Biochemist: A tryptophan stands out in a helix near the C-terminal end of our target, an ArsR/SmtB family transcription factor from Anaerolinea.

The target sequence is MELNLSSTRDIADLARFLQMIGNPLRLEILFCLLEQPCCVCELSSKLNHRQPCISQHLMRLRQAGLVNAKREGWKKYYFIPSPGVKKYLLCLQENWQGGLFNFLEHEKNA

The starting antibody Fv is VH: QVQLVQSGAEMKKPGASVKVSCKASGYTFTNYYIHWVRQAPGQGLEWMGWINPKKGETNYAQKFQDWVTMTRDTSINTAYMELRLRSDDTAVYYCARGWIFTSVGAASDWGQGTLVTVSS VL: DIQMTQSPSFLSASVGDRVTITCRASQGVEFYLAWYQQKPGKAPKLLIYAADILRRGVPSRFGGSGSGTEFTLTISSLQPEDFATYYCQQSSGNGRTFGPGTKVEIK

The two are predicted to dock like this:
């Protein structure tokens, strides 16, 4: 995560980041992009959602700075530019194993 | 708690097939990729492939392409690995749970392993 | 396929020693690198993911570092329970290749 939490604005920025990723489809998009850069057609196929829906969420993620795009050949490929965001998403996945109850119980295994 | 419980040891001859099961509990089965990894006696770990239980999509290591089939039954939270056996396929076969909705990342939870012995 | 190597293949160490194991990938894998510990007859146990993030419940004497093609696992003060075989694994979505392993034994 690249947010600085040293001020009230930093807390607001963190909250906005959490609101952005707190959508099921946007989370799924981000997890696919951890694997590799993807175009809209690949995401549509992997996630079983129509391309206009995927594009809308990608635009929101791009406007928030969480994804970017680059053109390779005839297609636009989306990717997560920040290594910190990628590591946060991986950390979230590791700590969320087994759902909310398992996440809340992680300290029992210390 | 997350558990992956595998079927028991098997003794087979070359040319036969084996189907190892991996029953998952303690989490939402369809949300996590299942990886299969084997280890021949005295040897290292060898990744065989993964299955995404939600759609049944698979990805196999090149070495196992044409020899392995990975499937699942979401009604009983069970993944399967079927392998056409050759004489050098004696190994312990592990299933392991990957990460939510993605094939990247680490395998955080492992089954106990299933010894498959291939002898003529 | 991305090929992984580890060095050393084998090391002998005493309790309290600092141990360093190196893992190298044939292509860049960013930080998609994990370290596992395996004891005889047991399934592997995940220690470190994303190159340098310690899994919940793993002792703080374990540490990981590196990115791209070269990675290290360090045990800052070896304990009796740390004698095992250690594997790295790249998990960048282009296959998932294990290193050959490093066996850590009592000196």
């Amino acid at each position: 995560m690249e947010l600085n939490l040293s001020s009230t604005r930093d807390i607001a920025d963190l909250a906005r980041f959490l609101q952005m990723i707190g959508n099921p489809l946007r989370l799924e998009i981000l997890f696919c992009l951890l694997e590799q850069p993807c175009c809209v057609c690949e995401l549509s196929s992997k996630l079983n959602h129509r391309q206009p829906c995927i594009s809308q969420h990608l635009m929101r993620l791009r406007q928030a700075g969480l994804v970017n795009a680059k053109r390779e050949g005839w297609k636009k490929y989306y990717f997560i530019p920040s290594p910190g965001v990628k590591k946060y998403l991986l950390c979230l996945q590791e700590n969320w194993q087994g759902g909310l109850f398992n996440f809340l119980e992680h300290e029992k295994n210390a | 708690q997350v558990q992956l419980v595998q079927s028991g040891a098997e003794m087979k001859k070359p040319g036969a097939s084996v189907k190892v099961s991996c029953k998952a509990s303690g989490y939402t089965f369809t949300n996590y990729y299942i990886h299969w990894v084997r280890q021949a006696p005295g040897q290292g770990l060898e990744w065989m492939g993964w299955i995404n239980p939600k759609k049944g999509e698979t990805n196999y290591a090149q070495k196992f392409q044409d020899w392995v089939t990975m499937t699942r039954d979401t009604s009983i939270n069970t993944a399967y690995m079927e392998l056409r056996l050759r004489s050098d396929d004696t190994a312990v076969y592990y299933c392991a749970r990957g990460w939510i909705f993605t094939s990247v990342g680490a395998a955080s939870d492992w089954g106990q392993g299933t010894l498959v012995t291939v002898s003529s | 396929d991305i090929q992984m190597t580890q060095s050393p293949s084998f090391l002998s160490a005493s309790v309290g020693d600092r141990v360093t194991i190196t893992c190298r990938a044939s292509q860049g894998v960013e930080f998609y690198l994990a370290w596992y510990q395996q004891k005889p007859g047991k399934a592997p146990k995940l220690l470190i993911y994303a190159a340098d993030i310690l899994r919940r419940g793993v002792p703080s004497r374990f540490g990981g570092s590196g990115s791209g093609t070269e990675f290290t696992l360090t045990i800052s003060s070896l304990q009796p329970e740390d004698f095992a075989t250690y594997y790295c694994q790249q998990s960048s979505g282009n296959g998932r290749t294990f290193g050959p392993g490093t066996k850590v034994e009592i000196k």

Structural biologist: Numbering runs sequentially along each chain. All the structures and binding effects here are computed, not measured.

Biochemist: Does VH G26->H with VL A50->Y disrupt association?

Structural biologist: Yes, predicted association suffers. These positions lie in CDR-H1 and CDR-L2, but neither the start nor the mutant docks convincingly, so contacts offer no explanation. The start remains the baseline.

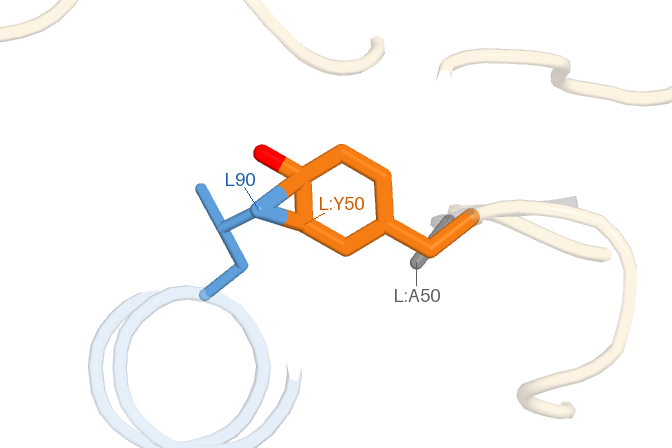
VL A50->Y beside target L90, with the old side chain gray, the new one orange and the target blue. In every panel, a dashed line is a polar contact in that particular model; the description keeps to bonds found in a majority of the models.

Biochemist: Does the VL F31->R mutant bind more tightly than the baseline?

Structural biologist: No, less tightly in the prediction. It trades an aromatic ring in CDR-L1 for a positive charge, but its placement is too uncertain to say why that hurts.

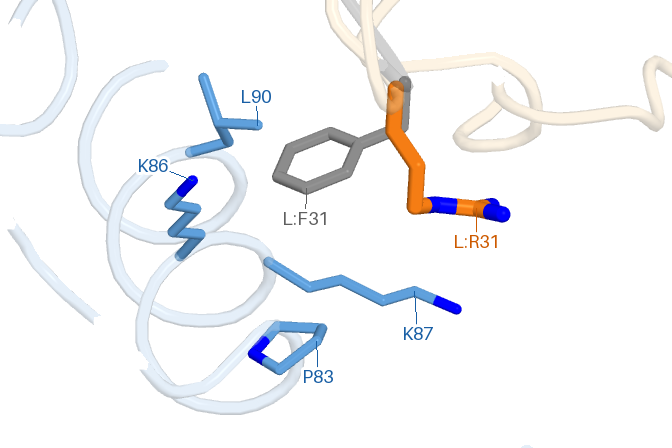
VL F31->R with target P83, K86, K87 and L90.

Biochemist: What does VH I100->L do to binding strength?

Structural biologist: Predicted strength is about the same. This conservative CDR-H3 swap leaves the binding mode unresolved and isn't kept.

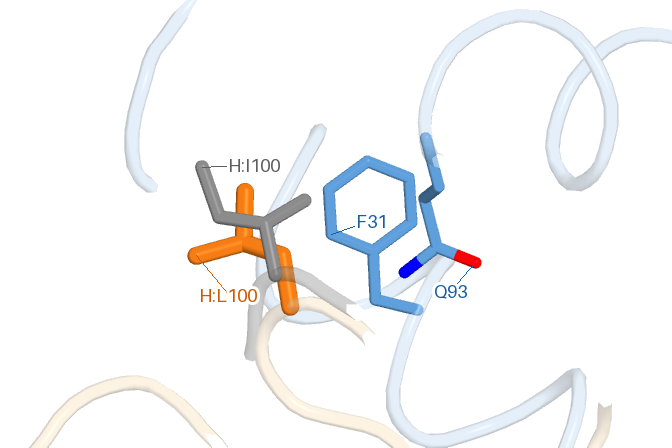
VH I100->L with target F31 and Q93.

Biochemist: Does VH T102->S with VL I53->N improve affinity?

Structural biologist: No, predicted affinity drops. Both remove nonpolar surface, in CDR-H3 and CDR-L2 respectively, but without a reliable complex neither can be blamed.

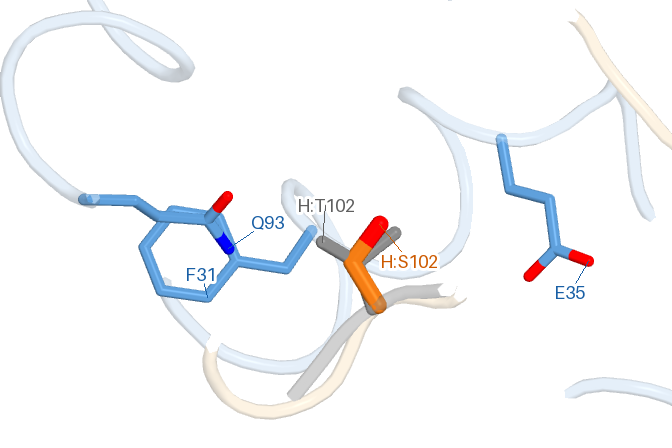
VH T102->S with target F31, E35 and Q93.

Biochemist: Does VH W99->F disrupt association?

Structural biologist: No, predicted association is greatly promoted. The Fv now docks convincingly, with this CDR-H3 phenylalanine against target L90, Q93 and E94. Perhaps the smaller ring fits along that helix where the indole cannot. This becomes the baseline.

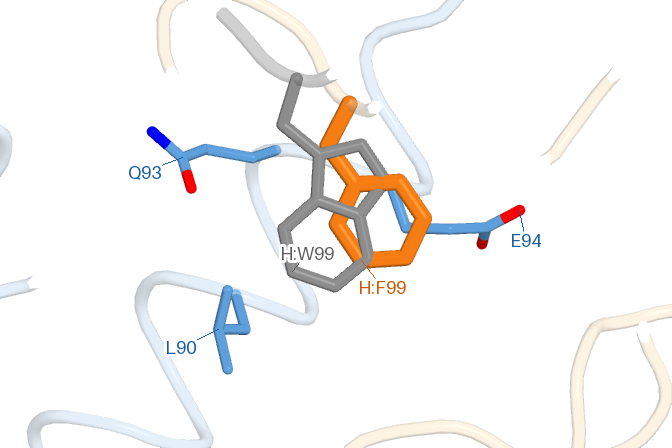
VH W99->F with target L90, Q93 and E94.

Biochemist: Does the VL Y32->P mutant bind more tightly?

Structural biologist: No, less tightly, as modelled. The CDR-L1 tyrosine hydrogen-bonds to the backbone of target L34 and rests on L90. Proline does neither, and neighbouring VL F31 loses target P83. Both ring and hydroxyl seem useful, though proline may also distort the loop.

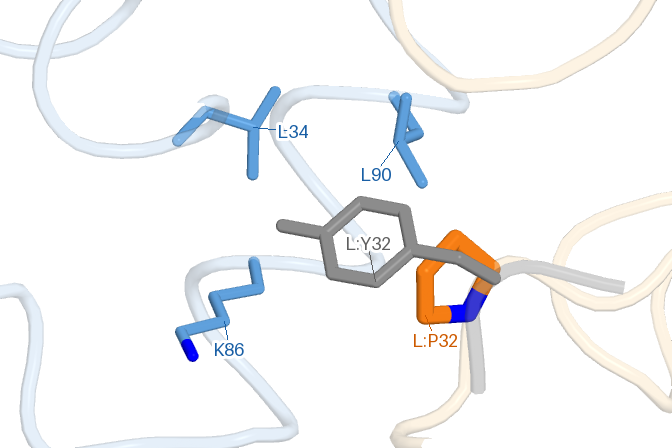
VL Y32->P with target L34, K86 and L90.

Biochemist: What is the impact of VH K55->Q?

Structural biologist: Computed binding strength hardly changes. The CDR-H2 lysine only grazes target K46, and glutamine finds no lasting partner, so the position looks peripheral. The baseline stands.

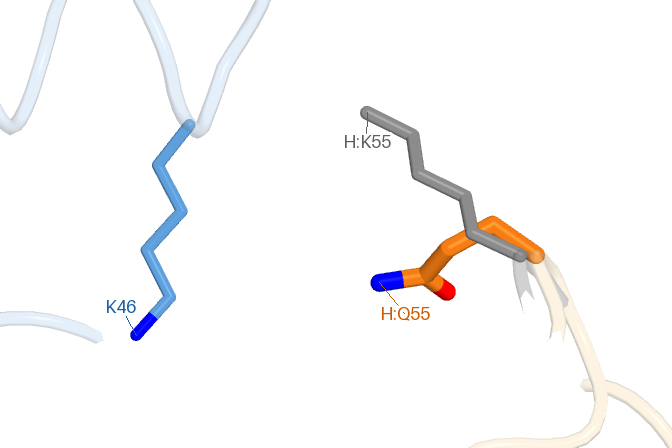
VH K55->Q with target K46.

Biochemist: Does VH I100->A with VH S103->Y improve affinity?

Structural biologist: Yes, predicted affinity improves, and both carry forward. Alanine keeps isoleucine's contacts with target Q93 and W96 and adds a main-chain hydrogen bond to the Q93 backbone. Tyrosine keeps serine's backbone bond to target E35 and also leans on that residue. VH F101 gains target W96, while VH S108 loses its bond to Q97. CDR-H3 may sit more snugly, but the mutations share the credit.

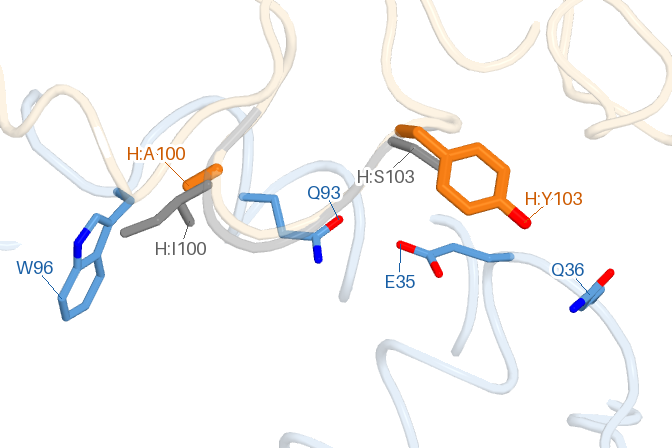
VH I100->A and S103->Y with target E35, Q36, Q93 and W96.

Biochemist: Does VH F101->R disrupt association?

Structural biologist: Yes, the prediction has it weakened. Phenylalanine lies against target F31 and W96. Arginine keeps W96, reaches E105 and forms a salt bridge with E28, but gives up F31, and VL I53 loses target K87. An ion pair apparently cannot replace that aromatic packing.

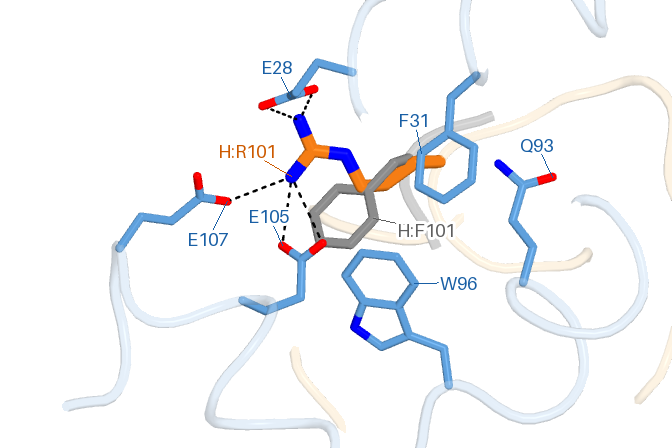
VH F101->R with target E28, F31, W96 and E105.

Biochemist: Does the mutant with VH Y103->S and VH V104->A bind more tightly?

Structural biologist: No, predicted binding is about as tight, so the baseline stays. Serine loses the ring's packing on target E35 but keeps the backbone bond, and alanine touches E35 as valine does. Bulk seems dispensable here. That hints that VH A100 drives the earlier gain, without isolating it.

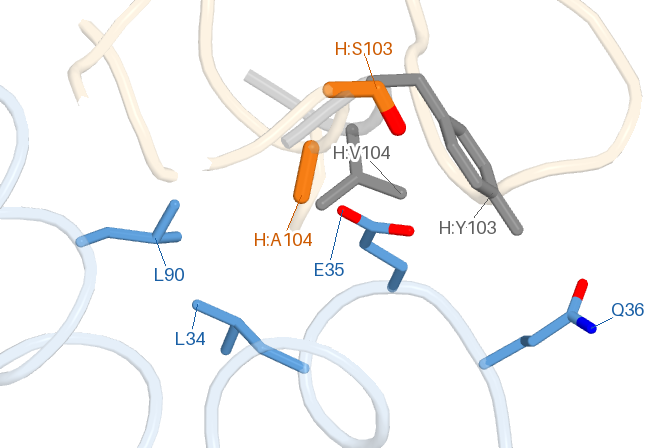
VH Y103->S and V104->A with target L34, E35, Q36 and L90.

Biochemist: What does VH V104->A with VL Y32->L do?

Structural biologist: Predicted binding strength decreases. Alanine again holds target E35, but leucine loses tyrosine's hydrogen bond and packing at target L34 and only brushes L90. Since the alanine is tolerated in the previous mutant, losing the tyrosine is the likelier cause.

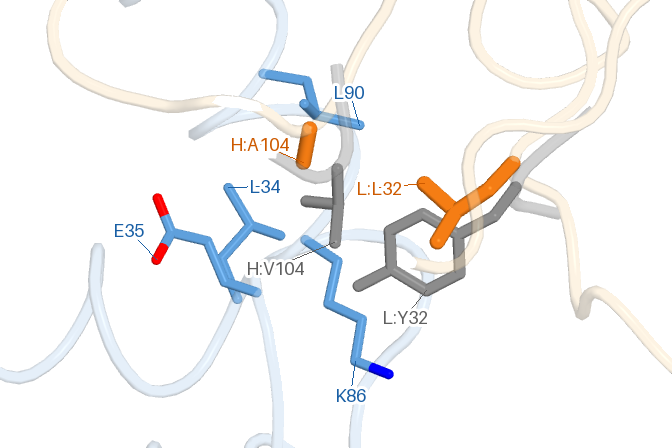
VH V104->A and VL Y32->L with target L34, E35, K86 and L90.

Biochemist: Does VL F31->I improve affinity?

Structural biologist: Yes, computed affinity improves, making this the baseline. Phenylalanine touches target P83, K86, K87 and L90, whereas isoleucine touches only K87, so contacts alone don't explain it. A compact, uncharged side chain may fit better beside those lysines, which could also have repelled the earlier arginine.

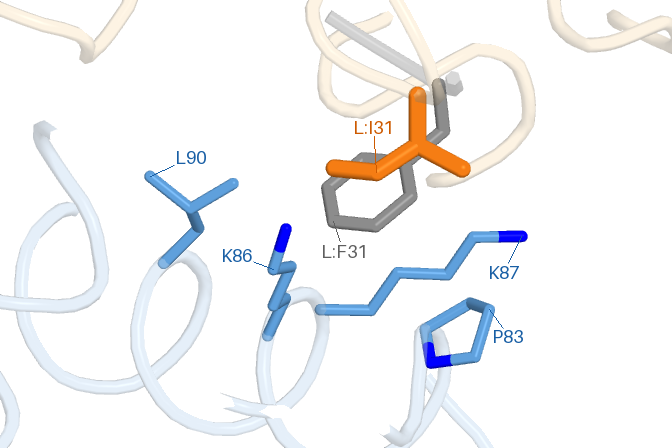
VL F31->I with target P83, K86, K87 and L90.

Biochemist: Does VL S91->F with VL N94->K disrupt association?

Structural biologist: No, modelled association is promoted, and both are kept. Neither original CDR-L3 residue holds the target steadily. Phenylalanine now meets target L90, while lysine stays free. VH T102 shifts its hydrogen bond from target E35 to Q93 and packs against F31 and E35 instead of Q93, and VH A100 loses its backbone-to-backbone bond. Covering the nonpolar L90 is a plausible cause, though neither mutation appears alone.

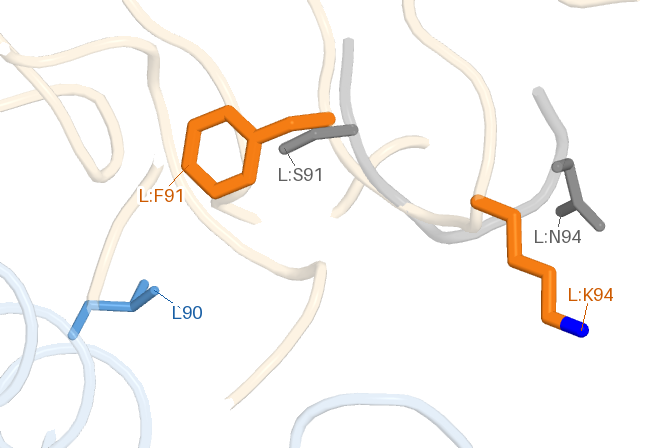
VL S91->F and N94->K with target L90.

Biochemist: Does the VH S108->Y mutant bind more tightly?

Structural biologist: No, it is predicted to bind less tightly. Serine scarcely reaches target E94, whereas tyrosine presses on it. New hydrogen bonds join VL Y49 and R56 to E94, and VH T102 to target E35. However, VH F99 loses E94, and VH A100 loses its packing on Q93 and W96. The ring probably crowds CDR-H3 out of position.

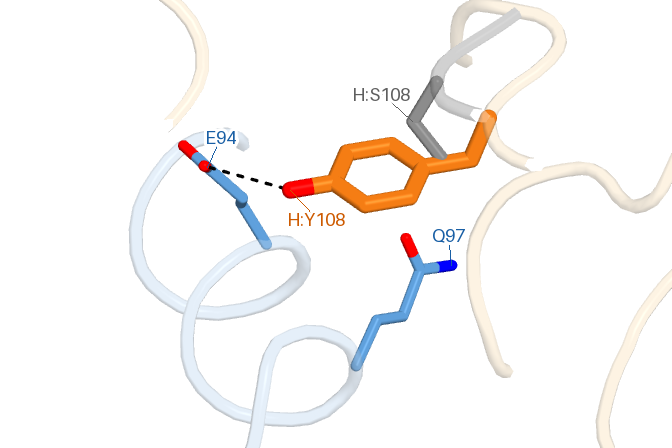
VH S108->Y with target E94 and Q97.

Biochemist: What is the impact of VH T102->H with VL Y49->W?

Structural biologist: Predicted binding strength falls sharply. Histidine keeps threonine's contact with target F31 and bond to Q93, but packs on L34 and Q93 in place of E35. The framework tryptophan touches target L90, C91 and E94, just as tyrosine does. VH Y103 loses its backbone bond to E35, and VL Y32 its packing on L34. The extra bulk may pry that edge open, but either mutation could be responsible.

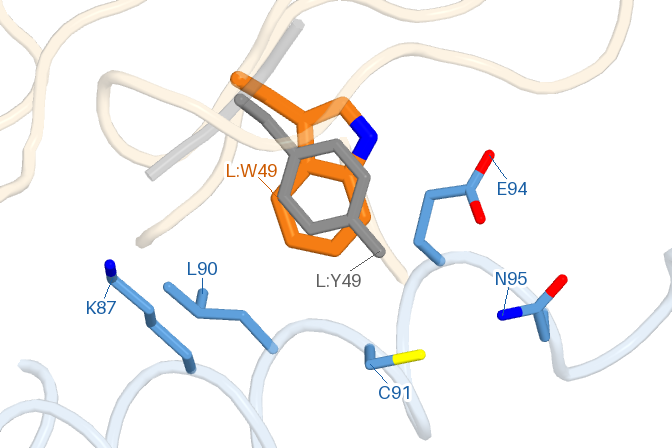
VL Y49->W with target K87, L90, C91, E94 and N95.

Biochemist: Which design comes out best?

Structural biologist: The one carrying VH W99->F, I100->A and S103->Y with VL F31->I, S91->F and N94->K. Its predicted binding is far better than the start's, and its interface is modelled with confidence.

Its sequence is VH: QVQLVQSGAEMKKPGASVKVSCKASGYTFTNYYIHWVRQAPGQGLEWMGWINPKKGETNYAQKFQDWVTMTRDTSINTAYMELRLRSDDTAVYYCARGFAFTYVGAASDWGQGTLVTVSS VL: DIQMTQSPSFLSASVGDRVTITCRASQGVEIYLAWYQQKPGKAPKLLIYAADILRRGVPSRFGGSGSGTEFTLTISSLQPEDFATYYCQQFSGKGRTFGPGTKVEIK

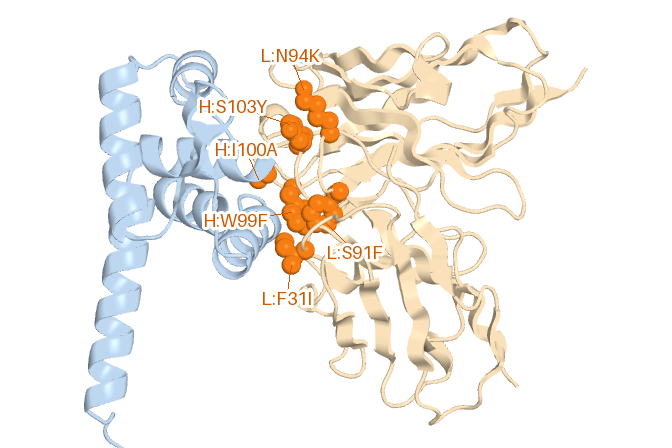
The final complex, with the target pale blue, the binder pale orange and the mutated side chains as orange spheres.

Biochemist: What does this target want from a binder?

Structural biologist: The predictions favor aromatic side chains around target L90: VH F99, VL Y49, VL F91 and VL Y32, which also hydrogen-bonds to the target's L34 backbone. Target F31 and W96 suit phenylalanine at VH 101, flanked by small residues, A100 and T102, that bond to target Q93. VL 31 does best compact and nonpolar. At the rim, VL E30, D52 and R55 pair with target K86, K87 and E94 respectively, though no mutant probes those salt bridges. VH 55, 103 and 104 look tolerant.

The predictions disfavor tryptophan at VH 99, arginine at VH 101 or VL 31, losing VL Y32, a bulky ring at VH 108, and enlarging VH 102 and VL 49 together.